Designing a minibinder for the UPF0125 protein NB231_01014

The target, NB231_01014 from Gammaproteobacteria: MDHEPDPICVEVAYATADEQIILSMQARSGITVAEAIRRSGIQQRFPEIDLARQKVGIFSRPAELTQRLRHKDRVEIYRPLLADPKEMRRRRAARTGAAGRASSARR

The starting binder, 66 residues long: GPLRRRLIIQINAYRPKDAEEARRLARRIARRLGASESEVTIGPPRRLRDADGSTYWRVRFEIEEQ

Co-folded model of the target and the binder:
């Protein structure tokens, strides 16, 4: 029974106005986006998540539920509507923080 | 034998006022994920600041499923 490929590490993330949660787990090689979301249990914390209605992504790019994950991929579940200024600040802060470190080499 | 599932969870949350509230939030989330207290290990909460100057709490915790 050593025909199993090595497990991979994947993450599933979801954010609301008040919190961001990132769940990391080991999974079989070839796990899909949908399987990772289900196995993470994130829908138990956020029962409003409905994959028939919500878009998902990998590294901020749209992804299909059937898409296979690679080691260290992060699945992001997008909320259907973003109107909360704090949520927008969180997204800008993540980009600005990375960009700010890169721009530290400015002239 | 049966494969144990280990979940590592990171929460970034604005509402907790202090480390104790952040720890309680982590415990609530673990219960929602189906974990008993004995399956959960909670790391020390850290207070951080985002780019807009707002503070938030980060807690990492681990659930080791049976």
């Amino acid at each position: 029974m050593d025909h199993e490929p090595d497990p991979i590490c994947v993450e599933v993330a979801y954010a609301t106005a008040d919190e961001q949660i990132i769940l990391s787990m080991q999974a079989r090689s070839g796990i899909t986006v949908a399987e990772a979301i289900r196995r993470s249990g994130i829908q138990q914390r956020f029962p409003e998540i409905d994959l028939a209605r919500q878009k998902v992504g990998i590294f901020s790019r749209p992804a299909e539920l059937t898409q296979r994950l690679r080691h260290k991929d992060r699945v992001e579940i997008y909320r259907p509507l973003l109107a909360d200024p704090k949520e927008m600040r969180r997204r800008r802060a993540a980009r600005t923080g990375a960009a700010g470190r890169a721009s530290s080499a400015r002239r | 034998g049966p494969l144990r599932r280990r979940l590592i969870i990171q929460i970034n949350a604005y509402r907790p006022k202090d480390a104790e509230e952040a720890r309680r939030l982590a415990r609530r989330i673990a219960r929602r994920l189906g974990a008993s207290e004995s399956e959960v290990t909670i790391g020390p909460p850290r207070r951080l600041r985002d780019a807009d100057g707002s503070t938030y709490w980060r807690v990492r915790f681990e659930i080791e499923e049976q």

The site comprises the target's strand from Glu19 to Met25, the loop residues Ala17, Asp18 and Gly41, and the helical residues Ser40, Gln44 and Arg45. The binder's first strand pairs with the target strand, while its first helix rests against target Ile21, Leu23, Gly41 and Arg45.

All structures and outcomes here are computed, not measured. Every mutation is in the binder, and each mutant is compared with the parent sequence, meaning the best design so far.

1. Strand residue Ile9 packs against target Ile21 and Leu23. Does a mutant with leucine in place of Ile9 outperform the parent sequence in predicted binding? No, it underperforms badly, and no reliable pose emerges. The two residues are equal in size, so shape probably matters: isoleucine branches at its beta carbon, which suits strands.

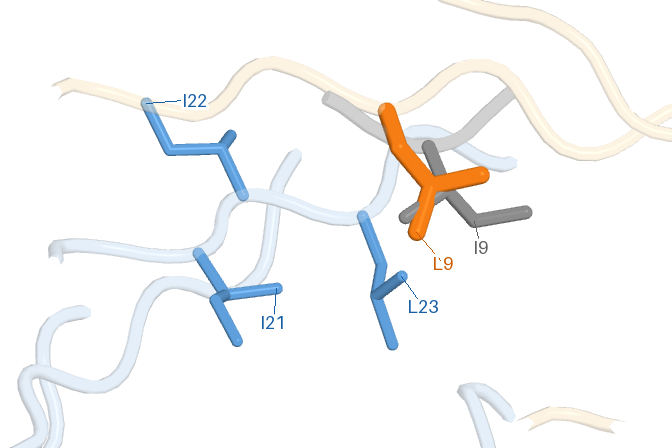
Leucine in place of Ile9 near target Ile21, Ile22 and Leu23, with the old side chain gray, the new one orange and target residues blue. Each close-up shows one of several predicted models, with close polar atoms joined by dashes; a bond that most other predictions lack is treated as absent in the text.

2. On the same strand, Leu7 packs against target Met25 and Ile11 grazes target Gln20. Which way does predicted affinity move with phenylalanine in place of Leu7 and threonine in place of Ile11? Sharply downward. The binder cannot be placed with confidence. Crowding by the ring or lost hydrophobic surface could be responsible, but the mutations cannot be separated.

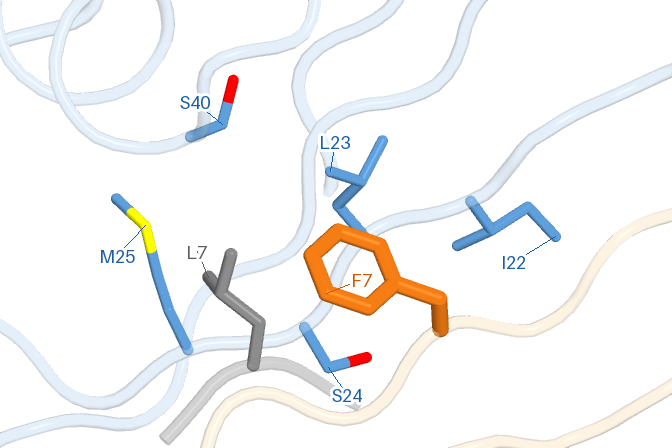
Phenylalanine in place of Leu7, laid onto the earlier pose, near target Leu23, Ser24 and Met25.

3. Strand residue Gln10 hydrogen-bonds to target Ile22, backbone to backbone. If we introduce glutamate in place of Gln10, does predicted binding go down? No, it holds steady. Glu10 keeps the bond and packs against Ile22, and binder Ala13 meets target Glu19. Backbone pairing probably makes this side chain secondary.

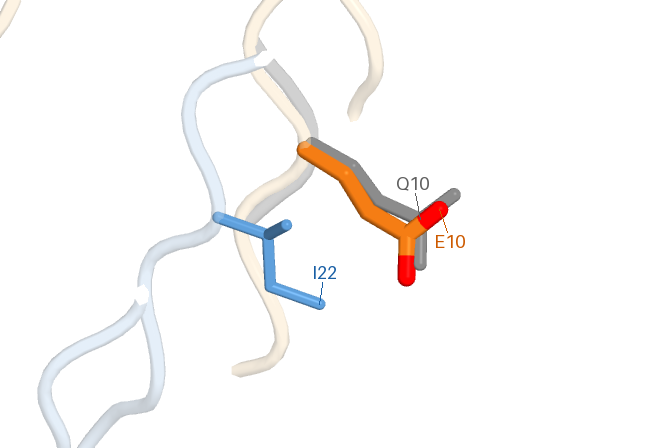
Glutamate in place of Gln10 beside target Ile22, with the old binder laid onto the new pose.

4. Leu25, in the first helix, hardly reaches target Glu19. With tyrosine in place of Leu25, is predicted binding increased, decreased or unchanged? Greatly decreased, with no dependable pose. So faint a contact does not explain this; perhaps the ring disturbs how the helix packs within the binder.

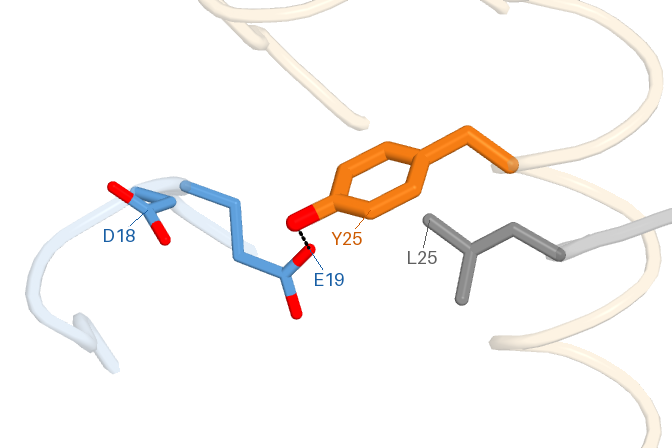
Tyrosine in place of Leu25 near target Asp18 and Glu19.

5. Loop residue Arg5 brushes target Arg39. Would tyrosine in place of Arg5 improve predicted binding? No, it is a setback. Tyr5 finds no lasting contact, although binder Glu65 gains a salt bridge to Arg39. The contacts leave the loss unexplained.

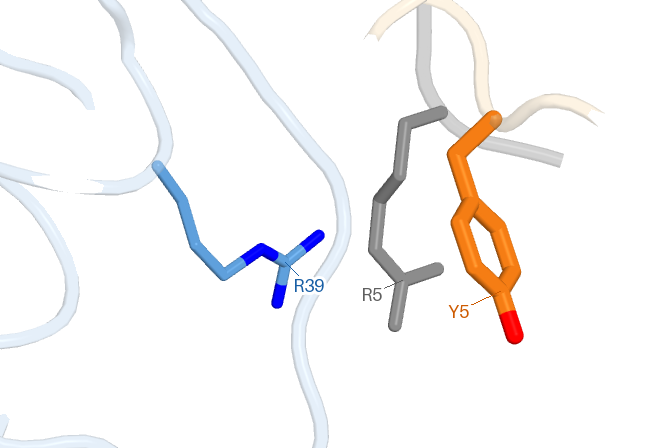
Tyrosine in place of Arg5 near target Arg39.

6. In the strand, Ile8 pairs with the backbone of target Ser24, and Ile11 grazes target Gln20. Does a mutant with threonine in place of Ile8 and leucine in place of Ile11 outperform the parent sequence? Yes, it is predicted to bind better and becomes the parent sequence. Thr8 keeps the pairing, Leu11 packs against target Glu19 and Ile21, and binder Arg32 stops packing against target Arg45. Leucine's added contacts may help, as may a polar residue beside Ser24, but neither mutation is tested alone.

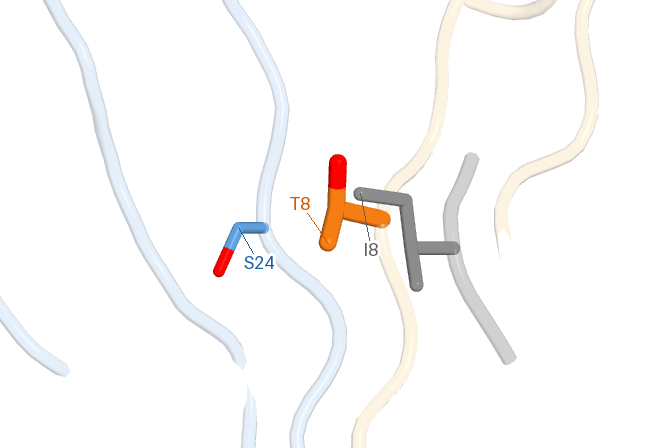
Threonine in place of Ile8 beside target Ser24.

7. Ile9 now packs against target Leu23. Which way does modelled affinity move with tryptophan in place of Ile9? Downward. Trp9 touches target Ile21, Ile22 and Leu23, but the pose shifts. The binder's helix gains contacts with target Phe46 and the Arg45 backbone, while its Ile29 leaves target Arg45 and its Leu33 leaves target Gly41. The large ring seems to unseat the helix.

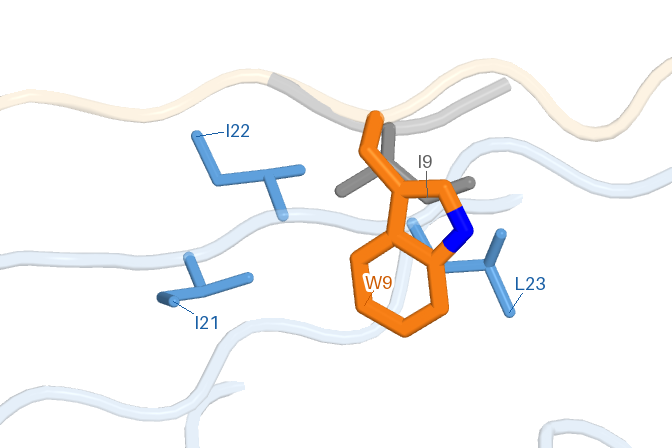
Tryptophan in place of Ile9 against target Ile21, Ile22 and Leu23.

8. Helix residue Arg32 lies close to target Arg45, another positive charge. If we introduce glutamate in place of Arg32, does predicted binding go down? No, it rises greatly, and this mutant becomes the parent sequence. Glu32 forms a salt bridge with Arg45. Binder Ile9 replaces Ile29 against target Ile21, and binder Asn12 packs against target Gln20. Turning repulsion into attraction is the likely reason for the gain.

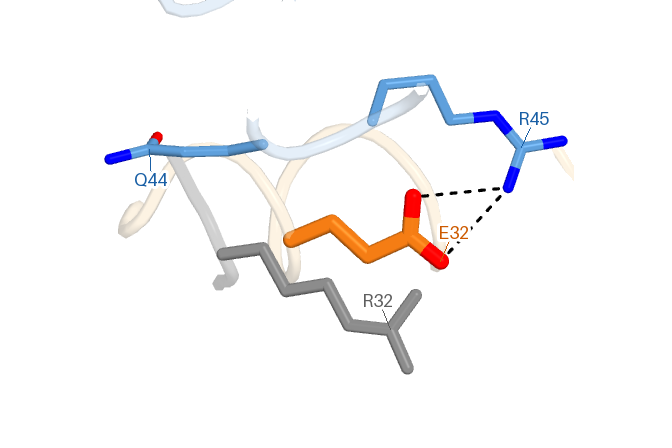
Glutamate in place of Arg32 near target Gln44 and Arg45.

9. Loop residue Tyr14 packs against target Asp18 and bonds to its backbone. How should we classify the predicted effect of lysine in place of Tyr14? Binding is essentially unchanged. Lys14 keeps the backbone bond but loses the packing, and forms no salt bridge. Binder Leu11 and Ile29 take over from Ile9 against target Ile21. The ring appears dispensable.

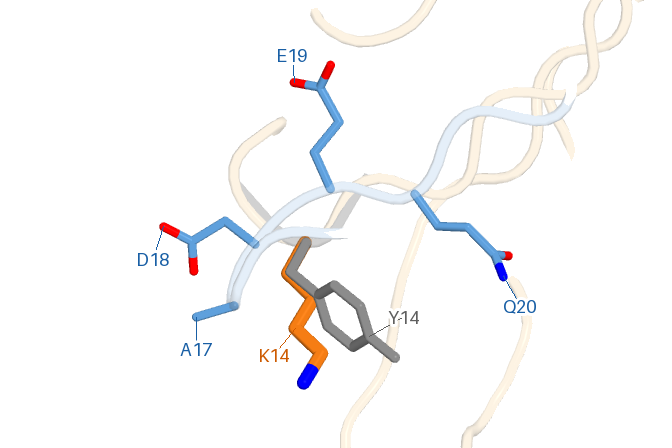
Lysine in place of Tyr14 near target Ala17, Asp18, Glu19 and Gln20.

10. Ala13, at the strand's end, skims target Asp18 and Glu19. Would tyrosine in place of Ala13 improve computed binding? No, it is a step back. Tyr13 touches the same pair just as lightly, so the contacts offer no explanation, though the ring may be awkward to accommodate.

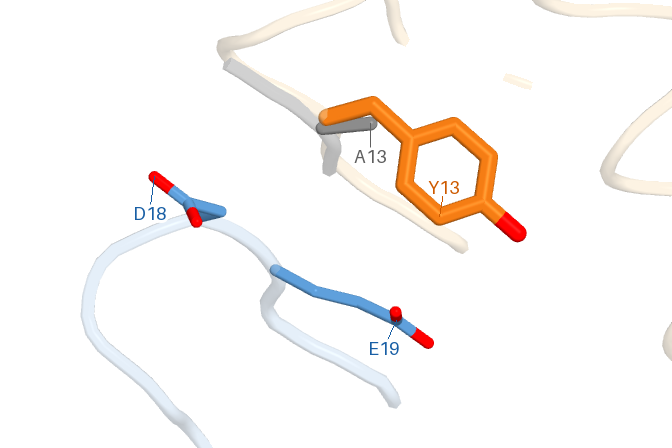
Tyrosine in place of Ala13 near target Asp18 and Glu19.

11. Gln10 pairs with target Ile22, and Tyr14 with target Asp18. Does a mutant with glutamate in place of Gln10 and lysine in place of Tyr14 outperform the parent sequence? No, they are predicted to perform alike. Both backbone bonds survive, with packing gained on Ile22 and lost on Asp18. Two individually neutral mutations stay neutral together.

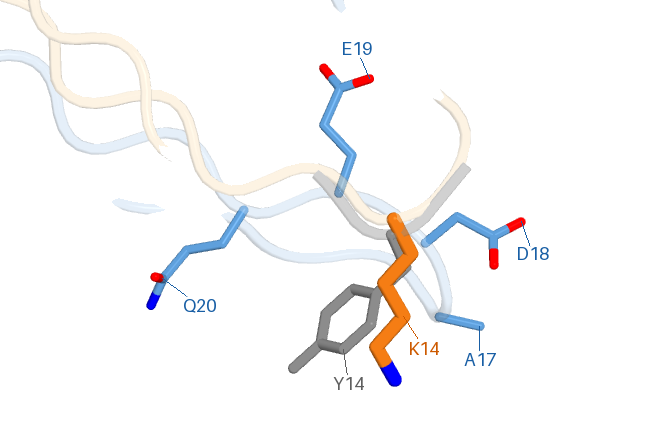
Lysine in place of Tyr14, shown with target Ala17, Asp18, Glu19 and Gln20.

12. Arg6, at the strand's start, only brushes target Ser24 and Met25. Where does predicted affinity move with glycine in place of Arg6? Nowhere; it stays put. Gly6 is equally peripheral, while binder Leu7 gains packing on target Leu23 and binder Asn12 loses it on target Gln20. The arginine apparently contributes little.

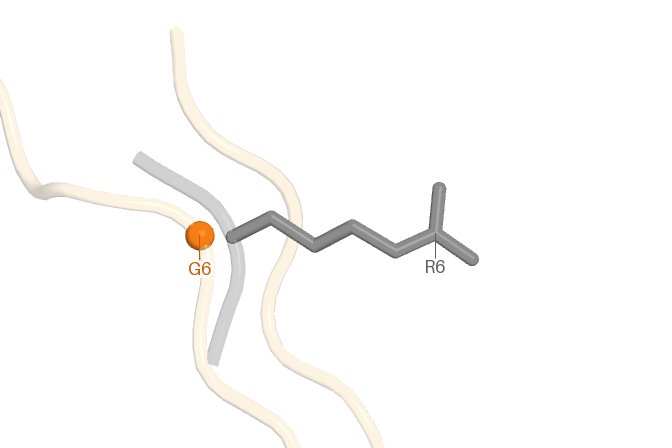
Glycine in place of Arg6, with no target residue close enough to draw.

13. Gly1 and Arg4, in the opening loop, make no persistent target contact. If we introduce serine in place of Gly1 and aspartate in place of Arg4, does predicted binding drop? No, it holds. Neither new residue engages the target, which probably explains why even a charge reversal is tolerated.

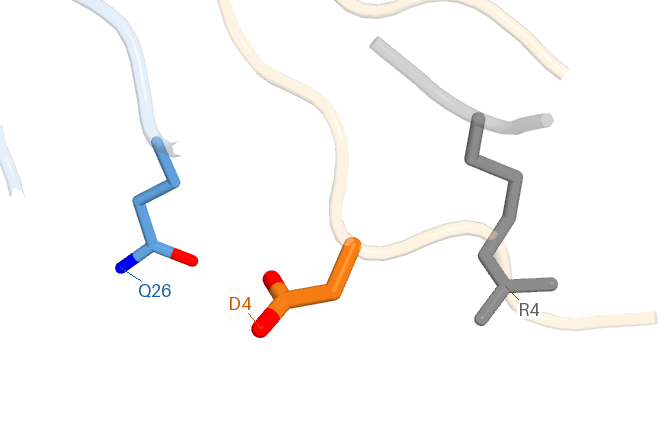
Aspartate in place of Arg4 near target Gln26, with the old binder laid onto the new pose.

14. Gln10 still pairs with target Ile22, in a parent sequence that now carries Thr8, Leu11 and Glu32. With glutamate in place of Gln10, is predicted binding increased, decreased or unchanged? About unchanged. Glu10 again keeps the bond and packs against Ile22. Nearby packing reshuffles, apparently at no net cost.

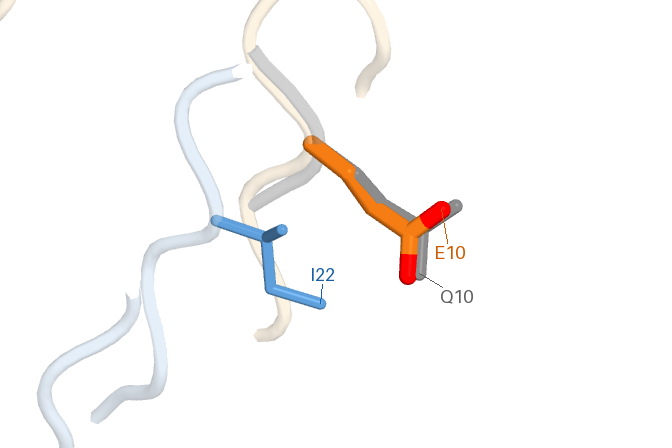
Glutamate in place of Gln10 next to target Ile22, with the old binder laid onto the new pose.

15. Ile9 packs against target Ile21 and Leu23, while helix residue Arg28 sits near the like charge of target Arg45. Would valine in place of Ile9 and tyrosine in place of Arg28 improve predicted binding? No, it is a lateral change. Val9 keeps both contacts, Tyr28 just grazes Arg45, and binder Leu7 replaces Leu33 against Leu23. Valine's beta branch probably mimics isoleucine, although opposing effects of the two mutations could be cancelling.

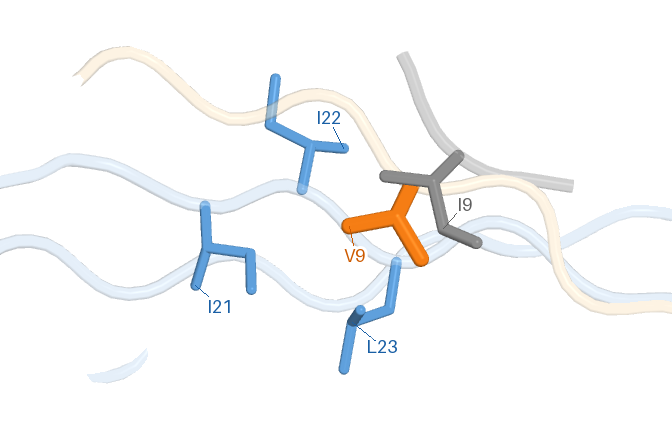
Valine in place of Ile9 against target Ile21, Ile22 and Leu23.

16. Again, Ile9 lies on target Ile21 and Leu23, and Arg28 near target Arg45. Does a mutant with tyrosine in place of both Ile9 and Arg28 outperform the parent sequence? No, it is predicted to underperform badly. Tyr9 keeps Leu23 and hydrogen-bonds to the backbone of target Ser40, but loses Ile21. Packing on target Met25, Gln20 and Asp18 also goes. Only position 9 differs from the previous mutant, which implicates Tyr9, probably a poor fit for this hydrophobic patch.

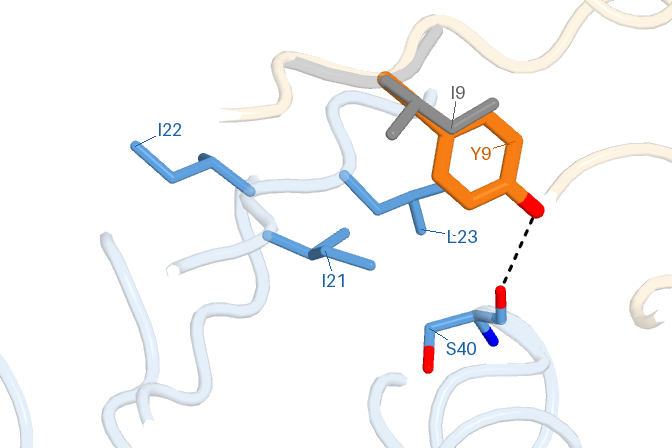
Tyrosine in place of Ile9 near target Ile21, Ile22, Leu23 and Ser40, with the old binder laid onto the new pose.

17. Loop residue Arg15 packs against target Asp18 and forms a salt bridge with it, while Glu32 bridges to target Arg45. Which way does predicted affinity move with tryptophan in place of Arg15 and serine in place of Glu32? Steeply downward. Both new residues barely reach the target, and packing on target Glu19, Gln20 and Ile21 thins. Losing both salt bridges is the likely cause, though each one's share is unknown.

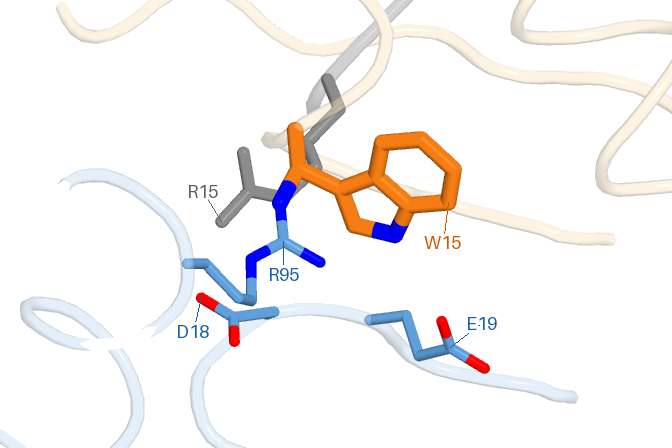
Tryptophan in place of Arg15 near target Asp18, Glu19 and Arg95.

18. Gln10 bonds to the backbone of target Ile22. If we introduce histidine in place of Gln10, does modelled binding go down? No, it stays level. His10 makes the same bond, again suggesting that the backbone does the work here.

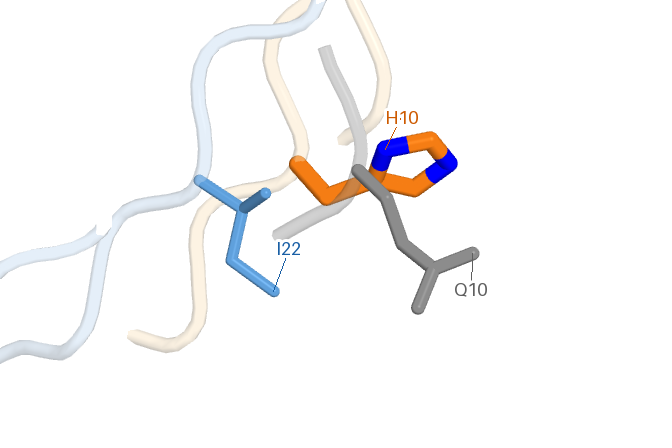
Histidine in place of Gln10 beside target Ile22.

19. Gly1, at the binder's tip, has no regular target partner. How should we classify the predicted effect of serine in place of Gly1 on its own? Binding is effectively unchanged. Ser1 finds no partner either, presumably being too far from the interface.

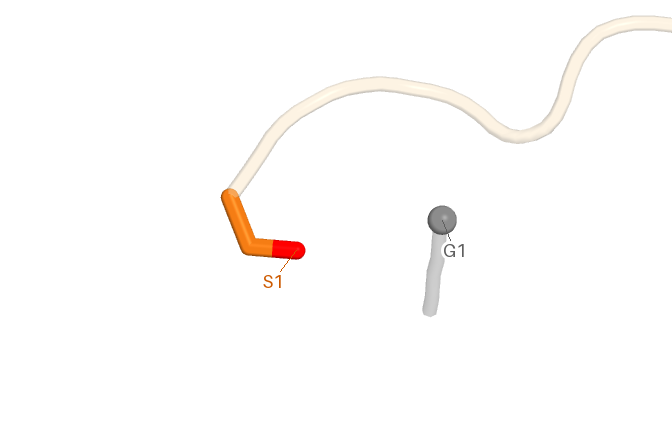
Serine in place of Gly1, with the old binder laid onto the new pose and no target residue close enough to draw.

The best design carries threonine in place of Ile8, leucine in place of Ile11 and glutamate in place of Arg32. Its interface is modelled with confidence, and it is predicted to bind far better than the starting binder.

Its sequence: GPLRRRLTIQLNAYRPKDAEEARRLARRIARELGASESEVTIGPPRRLRDADGSTYWRVRFEIEEQ

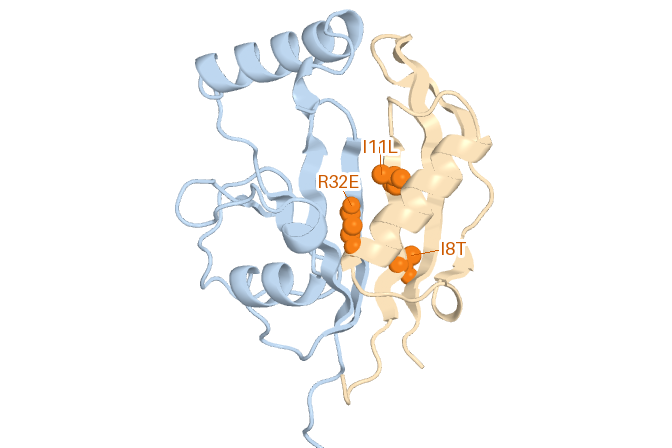
The whole final complex, with the target pale blue, the binder pale orange and the side chains that differ from the start as orange spheres.

The predictions favor a binder that extends the target's sheet, with backbone bonds from binder positions 8, 10, 12 and 14 to target Ser24, Ile22, Gln20 and Asp18. Positions 10 and 14 accept the substitutions tried, as do the peripheral positions 1, 4 and 6. Position 9, against target Ile21 and Leu23, appears to need a beta-branched hydrophobic residue: isoleucine, or valine, which is tested only alongside Tyr28. Thr8 and Leu11 are favored as a pair, and binder Leu7, Ile29 and Leu33 supply further hydrophobic packing.

The predictions also favor complementary charges, most clearly glutamate at binder position 32 facing target Arg45, and probably arginine at 15 facing target Asp18. They argue against a positive charge at 32, against leucine, tryptophan or tyrosine at 9, and against tyrosine at 5, 13 or 25.